The target is a sigma factor from Bacillales, possibly just one domain of it.

Target sequence: MNIKLGLVARAKAGDSDAFQMLIHQEKANLYKMAFVYTRNEDDALEVFQETVYKALISISTLKDDQYVTTWLTRVLINTSVQHRGSGLSFRGLV

Starting nanobody, numbered sequentially along the chain: QVQLQESGGGLVQPGGSLRLSCAASGTSVRMDLMGWYRQAPGKERELVASIIIAGVTIYAESVEGRFTISRDNVKNTLYLQMNSLKPEDTAMYYCRDRLTNSWGQGTQVTVSS

Co-folded model of the target and the binder:
């Protein structure tokens, strides 16, 4: 068992420091995945920013803390697909 | 509606420092999901740094370790401390409130010897 499960529980309870530490642990994978879908470093960072925001507001809905990495990855993929498929970028919309 | 006003840009030598400020005003000012973007001549605008919430920040790889984003929630002001500046940091720098999709007018940073 690792520190991650403790961070997930604290983050779900609204502890922003725990959430930040959790995101730091996941950053390399999430950014790599965002780049795969966007093919552009700037767009990947925008997708990462939006993913972090969406995760922050919805992590309390994660039912099983051990799946946090899979859950974050799904949030990122969905965000990347919406970004890539829209006629508007995160930089100029919403 | 949020209105943003940047300041602090200028001309600086390589290796120098600048501190940018972005004053936010309006009826629904929140200091979350605010960030700095930059646009160099002939390039698209790119994200430099963002505060998602207190204690949760992200940085572009090119500025990590050199730039620090921060905020003062009493003054509703976002800051960007830029250290070890390089010629490639030359750009117009914009403040953005992503929740309302509001942009400032920009402040020019020029790094040249």

All structures and outcomes here are computed predictions, and none has been tested experimentally.

The first design makes the binder substitution S50V in CDR2, where serine hydrogen-bonds to target Q49. It is predicted to perform on a par with the starting design, which is kept. The pose shifts: valine meets target L45, and the CDR2 backbone gains hydrogen bonds to target Q20 and K27, while binder Y37 loses target E46. These changes may cancel out.

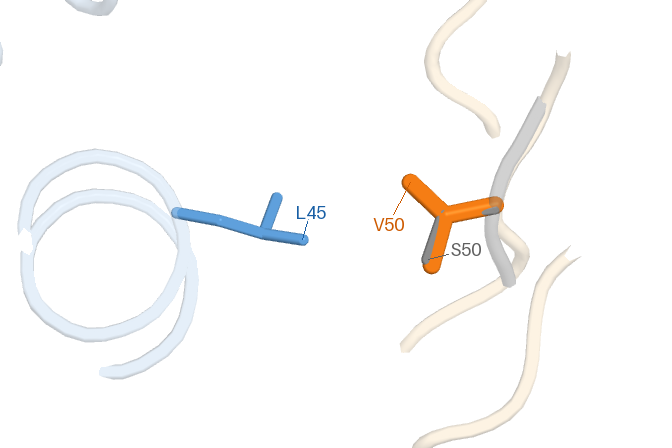
S50V near target L45, with the old binder laid onto the new pose, the old side chain gray, the new one orange and target residues blue. Only one of the repeated predictions is pictured each time, with dashes for its possible hydrogen bonds; the text goes by what most predictions agree on, which may be fewer bonds.

L33W replaces a CDR1 leucine that rests against target Q49 and Y53. The predicted result is a gain in binding, making this the best design so far. Tryptophan keeps those contacts, reaches target E50 and hydrogen-bonds to Q49. Its broad ring probably covers more of this helix face.

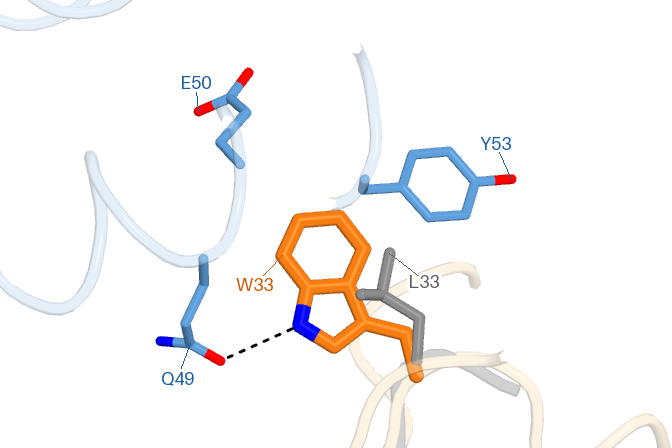
L33W with target Q49, E50 and Y53.

A54G and G55N come together in CDR2. Binder A54 contacts target S16 and makes a backbone hydrogen bond to target Q20, which G55 only grazes. The model says the pair likely enhances binding, and both are carried forward. G54 merely brushes S16, and N55 brushes Q20, so contacts do not explain the gain. The loop may adopt its shape more easily, but neither substitution can be credited alone.

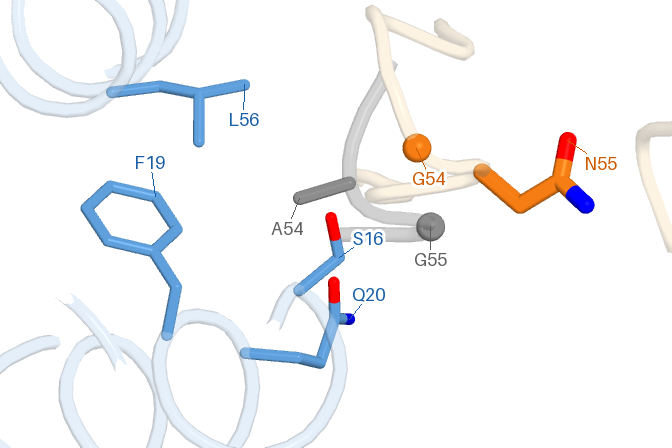
A54G and G55N with target S16, F19, Q20 and L56.

I58Y alters a CDR2 residue nestled against target F48, Q49 and V52. It is predicted to strongly disfavor complex formation and is dropped. Tyrosine lies against target L45 instead, and binder W33 and Y37 lose their hydrogen bonds to target Q49 and E46. The ring seems too large for the isoleucine's site, disturbing contacts well beyond it.

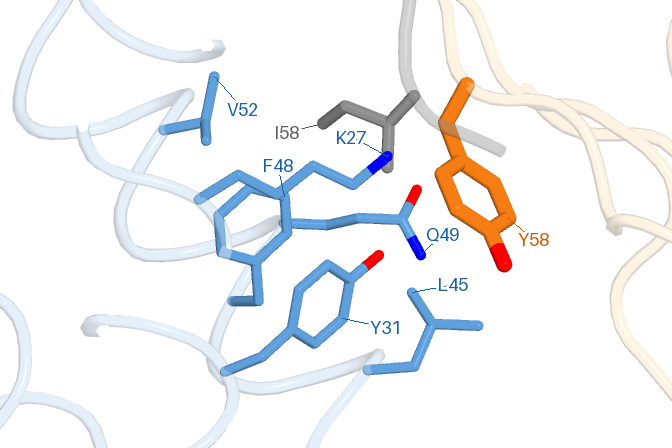
I58Y with target L45, F48, Q49 and V52.

T57N changes a CDR2 threonine that hydrogen-bonds to target Q20 through both backbone and side chain. This form is expected to grip less tightly than the best design so far. Asparagine hardly reaches Q20, and a new backbone bond from binder G54 to target S16 apparently fails to compensate. Threonine's branched side chain may help hold the backbone in place.

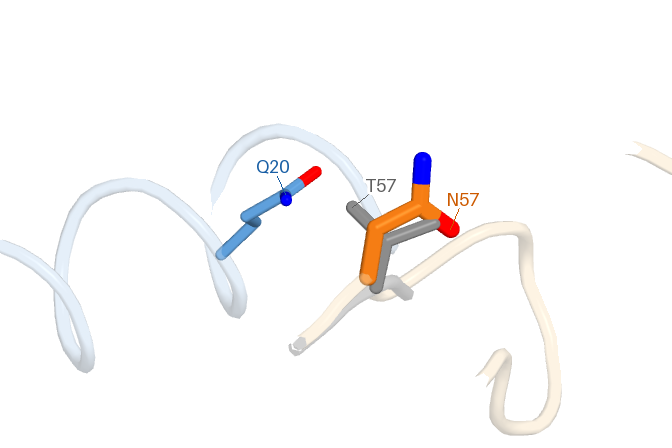
T57N with target Q20.

W33F swaps the binder tryptophan that covers target Q49, E50 and Y53 and hydrogen-bonds to Q49. Predicted performance is level with the best design so far, so W33 stays. Phenylalanine settles against target V52, Y53 and L56. Nonpolar contact apparently can stand in for the tryptophan's hydrogen bond.

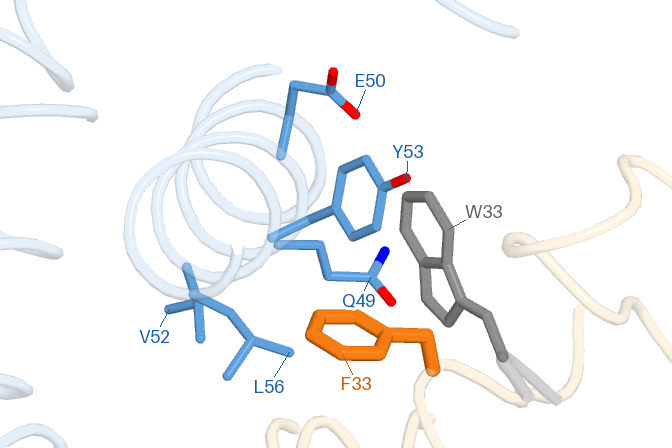
W33F with target Q49, E50, V52, Y53 and L56.

The next design combines W33Y, at that same tryptophan, with I52Y, at a CDR2 isoleucine touching target V52 and Y53. The computed verdict is a loss, and neither is kept. Binder Y33 contacts target Q49 and Y53 and hydrogen-bonds to E50. Binder Y52 adds target L56 and a bond to the Q49 backbone. The contacts do not account for the loss, though the neighboring rings may crowd each other.

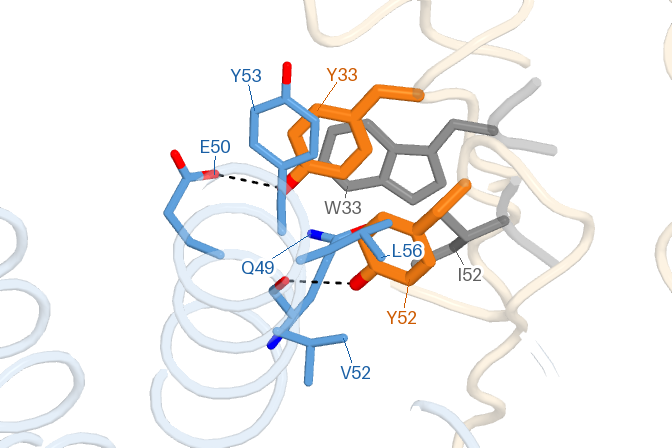
W33Y and I52Y with target Q49, E50, V52, Y53 and L56.

T57N, at the threonine bonded to target Q20, is now paired with R98Y in CDR3, where arginine forms salt bridges with target E46 and E50. According to the model, the pair likely diminishes binding, and it is set aside. N57 again loses the Q20 bonds, while Y98 trades the salt bridges for contact and a hydrogen bond with target Q49. Since T57N is unfavorable alone, the tyrosine's own effect is unclear.

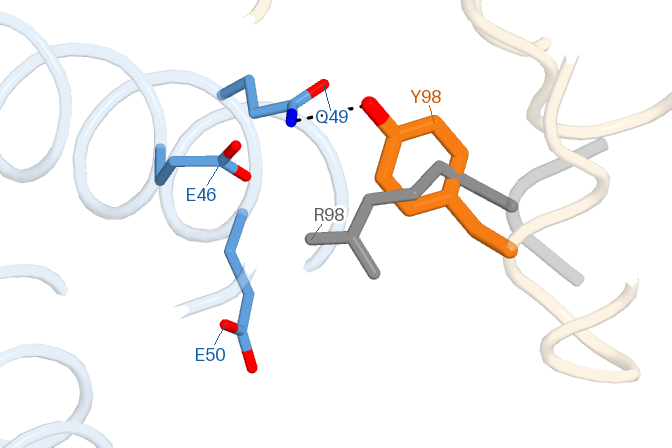
R98Y with target E46, Q49 and E50.

I52M replaces the binder isoleucine lying against target V52 and Y53. It is predicted to favor complex formation and joins the best design so far. Methionine keeps both contacts and extends to target Q49 and L56, while binder V56 also gains L56. A long, flexible side chain probably follows this largely nonpolar surface better than a branched one.

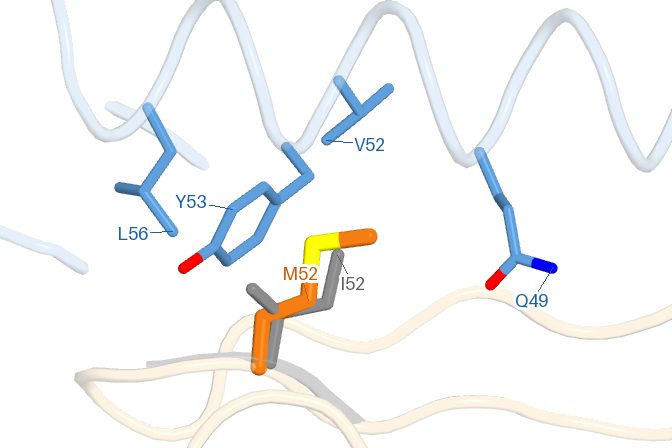
I52M with target Q49, V52, Y53 and L56.

R96W substitutes a CDR3 arginine that forms a salt bridge with target E46. The modelled grip is weaker, so arginine stays. Tryptophan contacts target Q49 and F90, but the bridge is gone, as is the one from binder R98 to E46. Added ring contact seems a poor exchange for positive charge beside this glutamate.

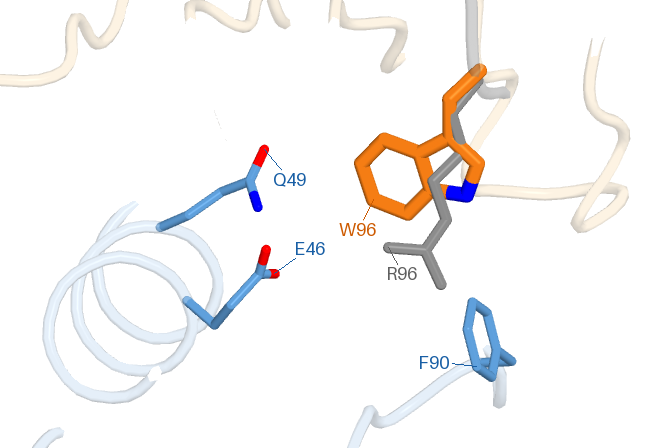
R96W with target E46, Q49 and F90.

M52W and N101D are tried together. Binder M52 spans target Q49, V52, Y53 and L56, while N101 in CDR3 only skims target L93. The design is predicted to perform far worse than the best so far and is discarded. The model cannot place the binder reliably, so there are no new contacts to read. Bulk at 52 or negative charge at 101 could be responsible.

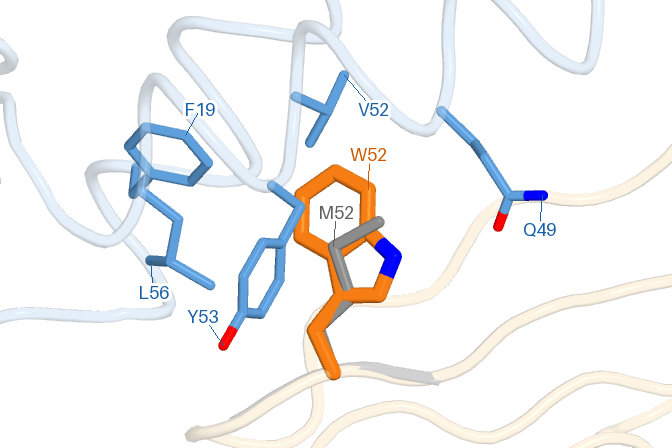
M52W laid onto the earlier design's pose, with target F19, Q49, V52, Y53 and L56.

I53Y changes a CDR2 isoleucine that leans on target L56. The prediction is essentially no change in binding, and isoleucine is retained. Tyrosine makes only glancing contact with target S16 and L56, suggesting that this position contributes little and has room to spare.

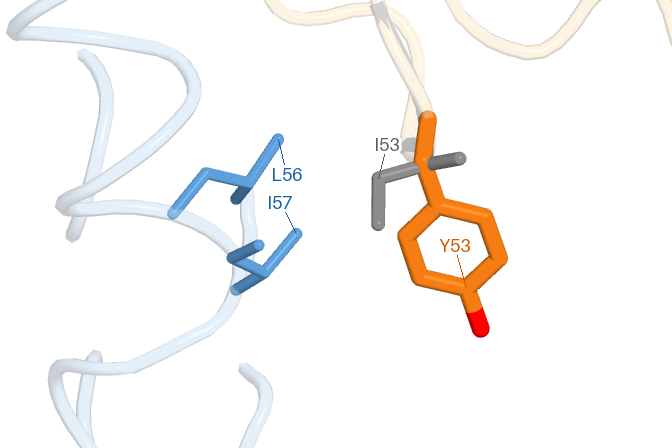
I53Y with target L56 and I57.

W33G removes the binder side chain that lies over target Q49, E50 and Y53. The model indicates that this likely diminishes binding greatly, so W33 remains. Glycine makes no lasting contact, and binder Y37, L47 and M52 lose packing against target E46, Q49 and L56, respectively. A large residue here appears to support the surrounding interface too.

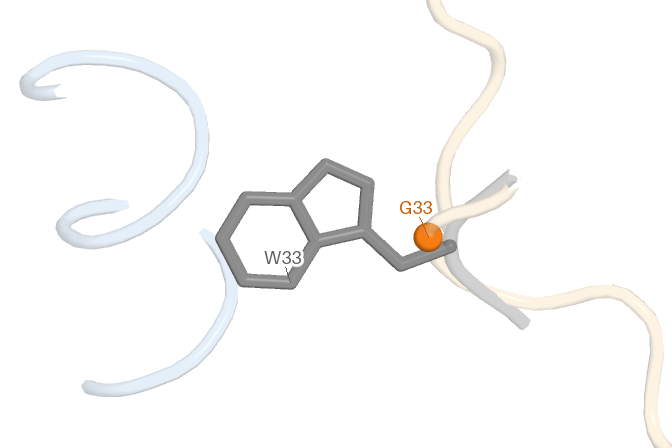
W33G, with the old binder laid onto the new pose and no target residue close enough to draw.

M52L and N101Q alter the methionine spanning target Q49, V52, Y53 and L56 and the asparagine skimming target L93. The pair is predicted to disfavor complex formation and is not kept. Leucine retains all but Q49, glutamine has no stable partner, and binder R96 loses its bridge to target E46. Leucine's shorter reach may matter, but the substitutions cannot be separated.

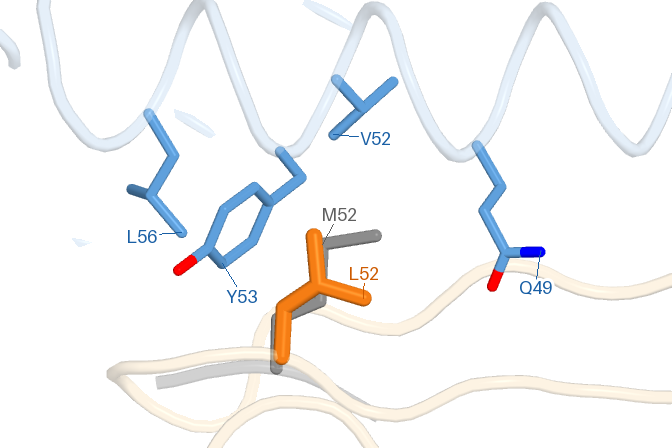
M52L with target Q49, V52, Y53 and L56.

M52W is next made alone, replacing the methionine that lies along the target helix from Q49 to L56. The expected grip is far weaker, and methionine stays. Again no reliable pose emerges, so tryptophan suffices for the failure seen with N101D. Its rigid double ring probably cannot fit where methionine bends into place.

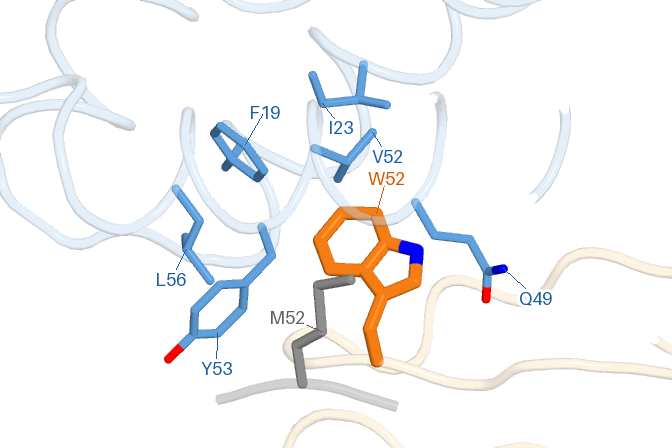
M52W with target F19, I23, Q49, V52, Y53 and L56.

D32G changes a CDR1 aspartate that only just reaches target Y53. It is predicted to perform worse than the best design so far and is dropped. Glycine has no consistent target contact. So small a change in contacts hardly explains the result, though glycine may loosen the loop next to binder W33.

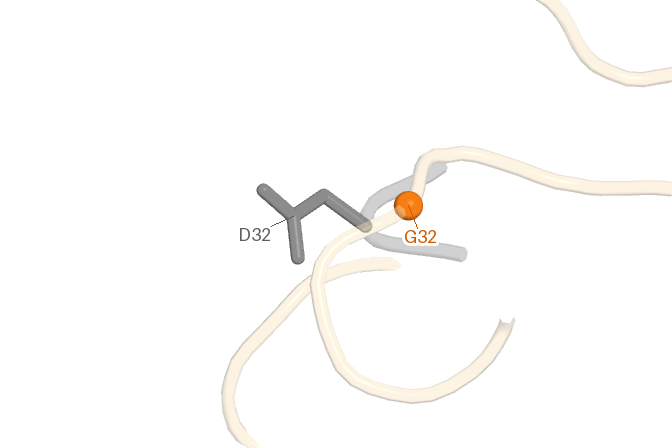
D32G, with no target residue close enough to draw.

S50N and R98E replace the binder serine hydrogen-bonded to target Q49 and the arginine bridging target E46 and E50. The computed outcome is a large loss, and neither is adopted. N50 scarcely meets Q49, E98 pairs with target R91 instead, and binder W33 and Y37 lose their hydrogen bonds to target Q49 and E46. Repulsion from the target's glutamates is a plausible cause, although S50N may share the blame.

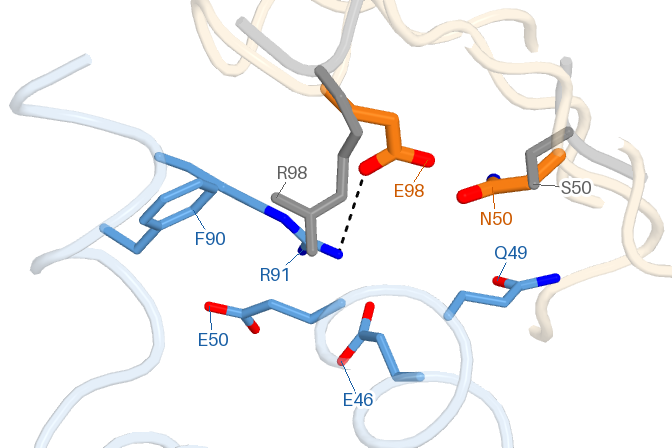
S50N and R98E with target E46, Q49, E50, F90 and R91.

The best design overall carries L33W, I52M, A54G and G55N. It is predicted to bind far better than the start, with a confidently modelled interface.

Final sequence: QVQLQESGGGLVQPGGSLRLSCAASGTSVRMDWMGWYRQAPGKERELVASIMIGNVTIYAESVEGRFTISRDNVKNTLYLQMNSLKPEDTAMYYCRDRLTNSWGQGTQVTVSS

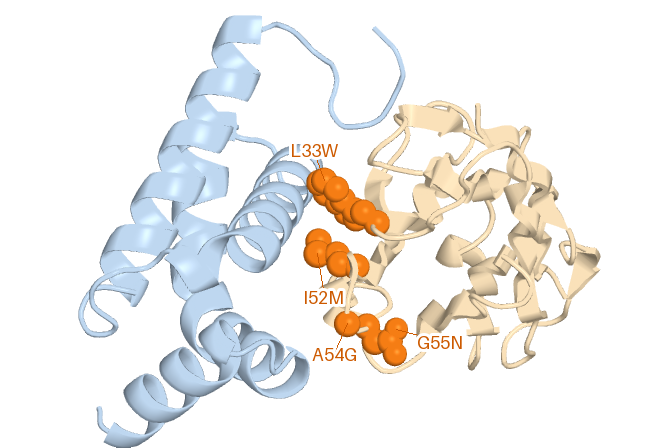
The whole final complex, with the target pale blue, the binder pale orange and side chains that differ from the start as orange spheres.

The predictions favor a binder that covers the target helix from L45 to L56, centered on Q49. On its more nonpolar stretch, they favor a large aromatic at binder position 33 (tryptophan or phenylalanine), a flexible methionine at 52 and a compact isoleucine at 58. Target E46 and E50 appear to want positive charge, supplied by binder R96 and R98, with binder Y37 adding hydrogen bonds to E46 and Q49. Binder T57 secures target Q20, and the nearby G54 and N55 are favored as a pair. Binder positions 50 and 53 tolerate valine and tyrosine, respectively, without predicted benefit.

The predictions argue against tryptophan at binder position 52 or 96, tyrosine at 58, asparagine at 57, and glycine at 32 or 33. Negative charge at 98 also looks unfavorable, though it is tried only alongside another substitution.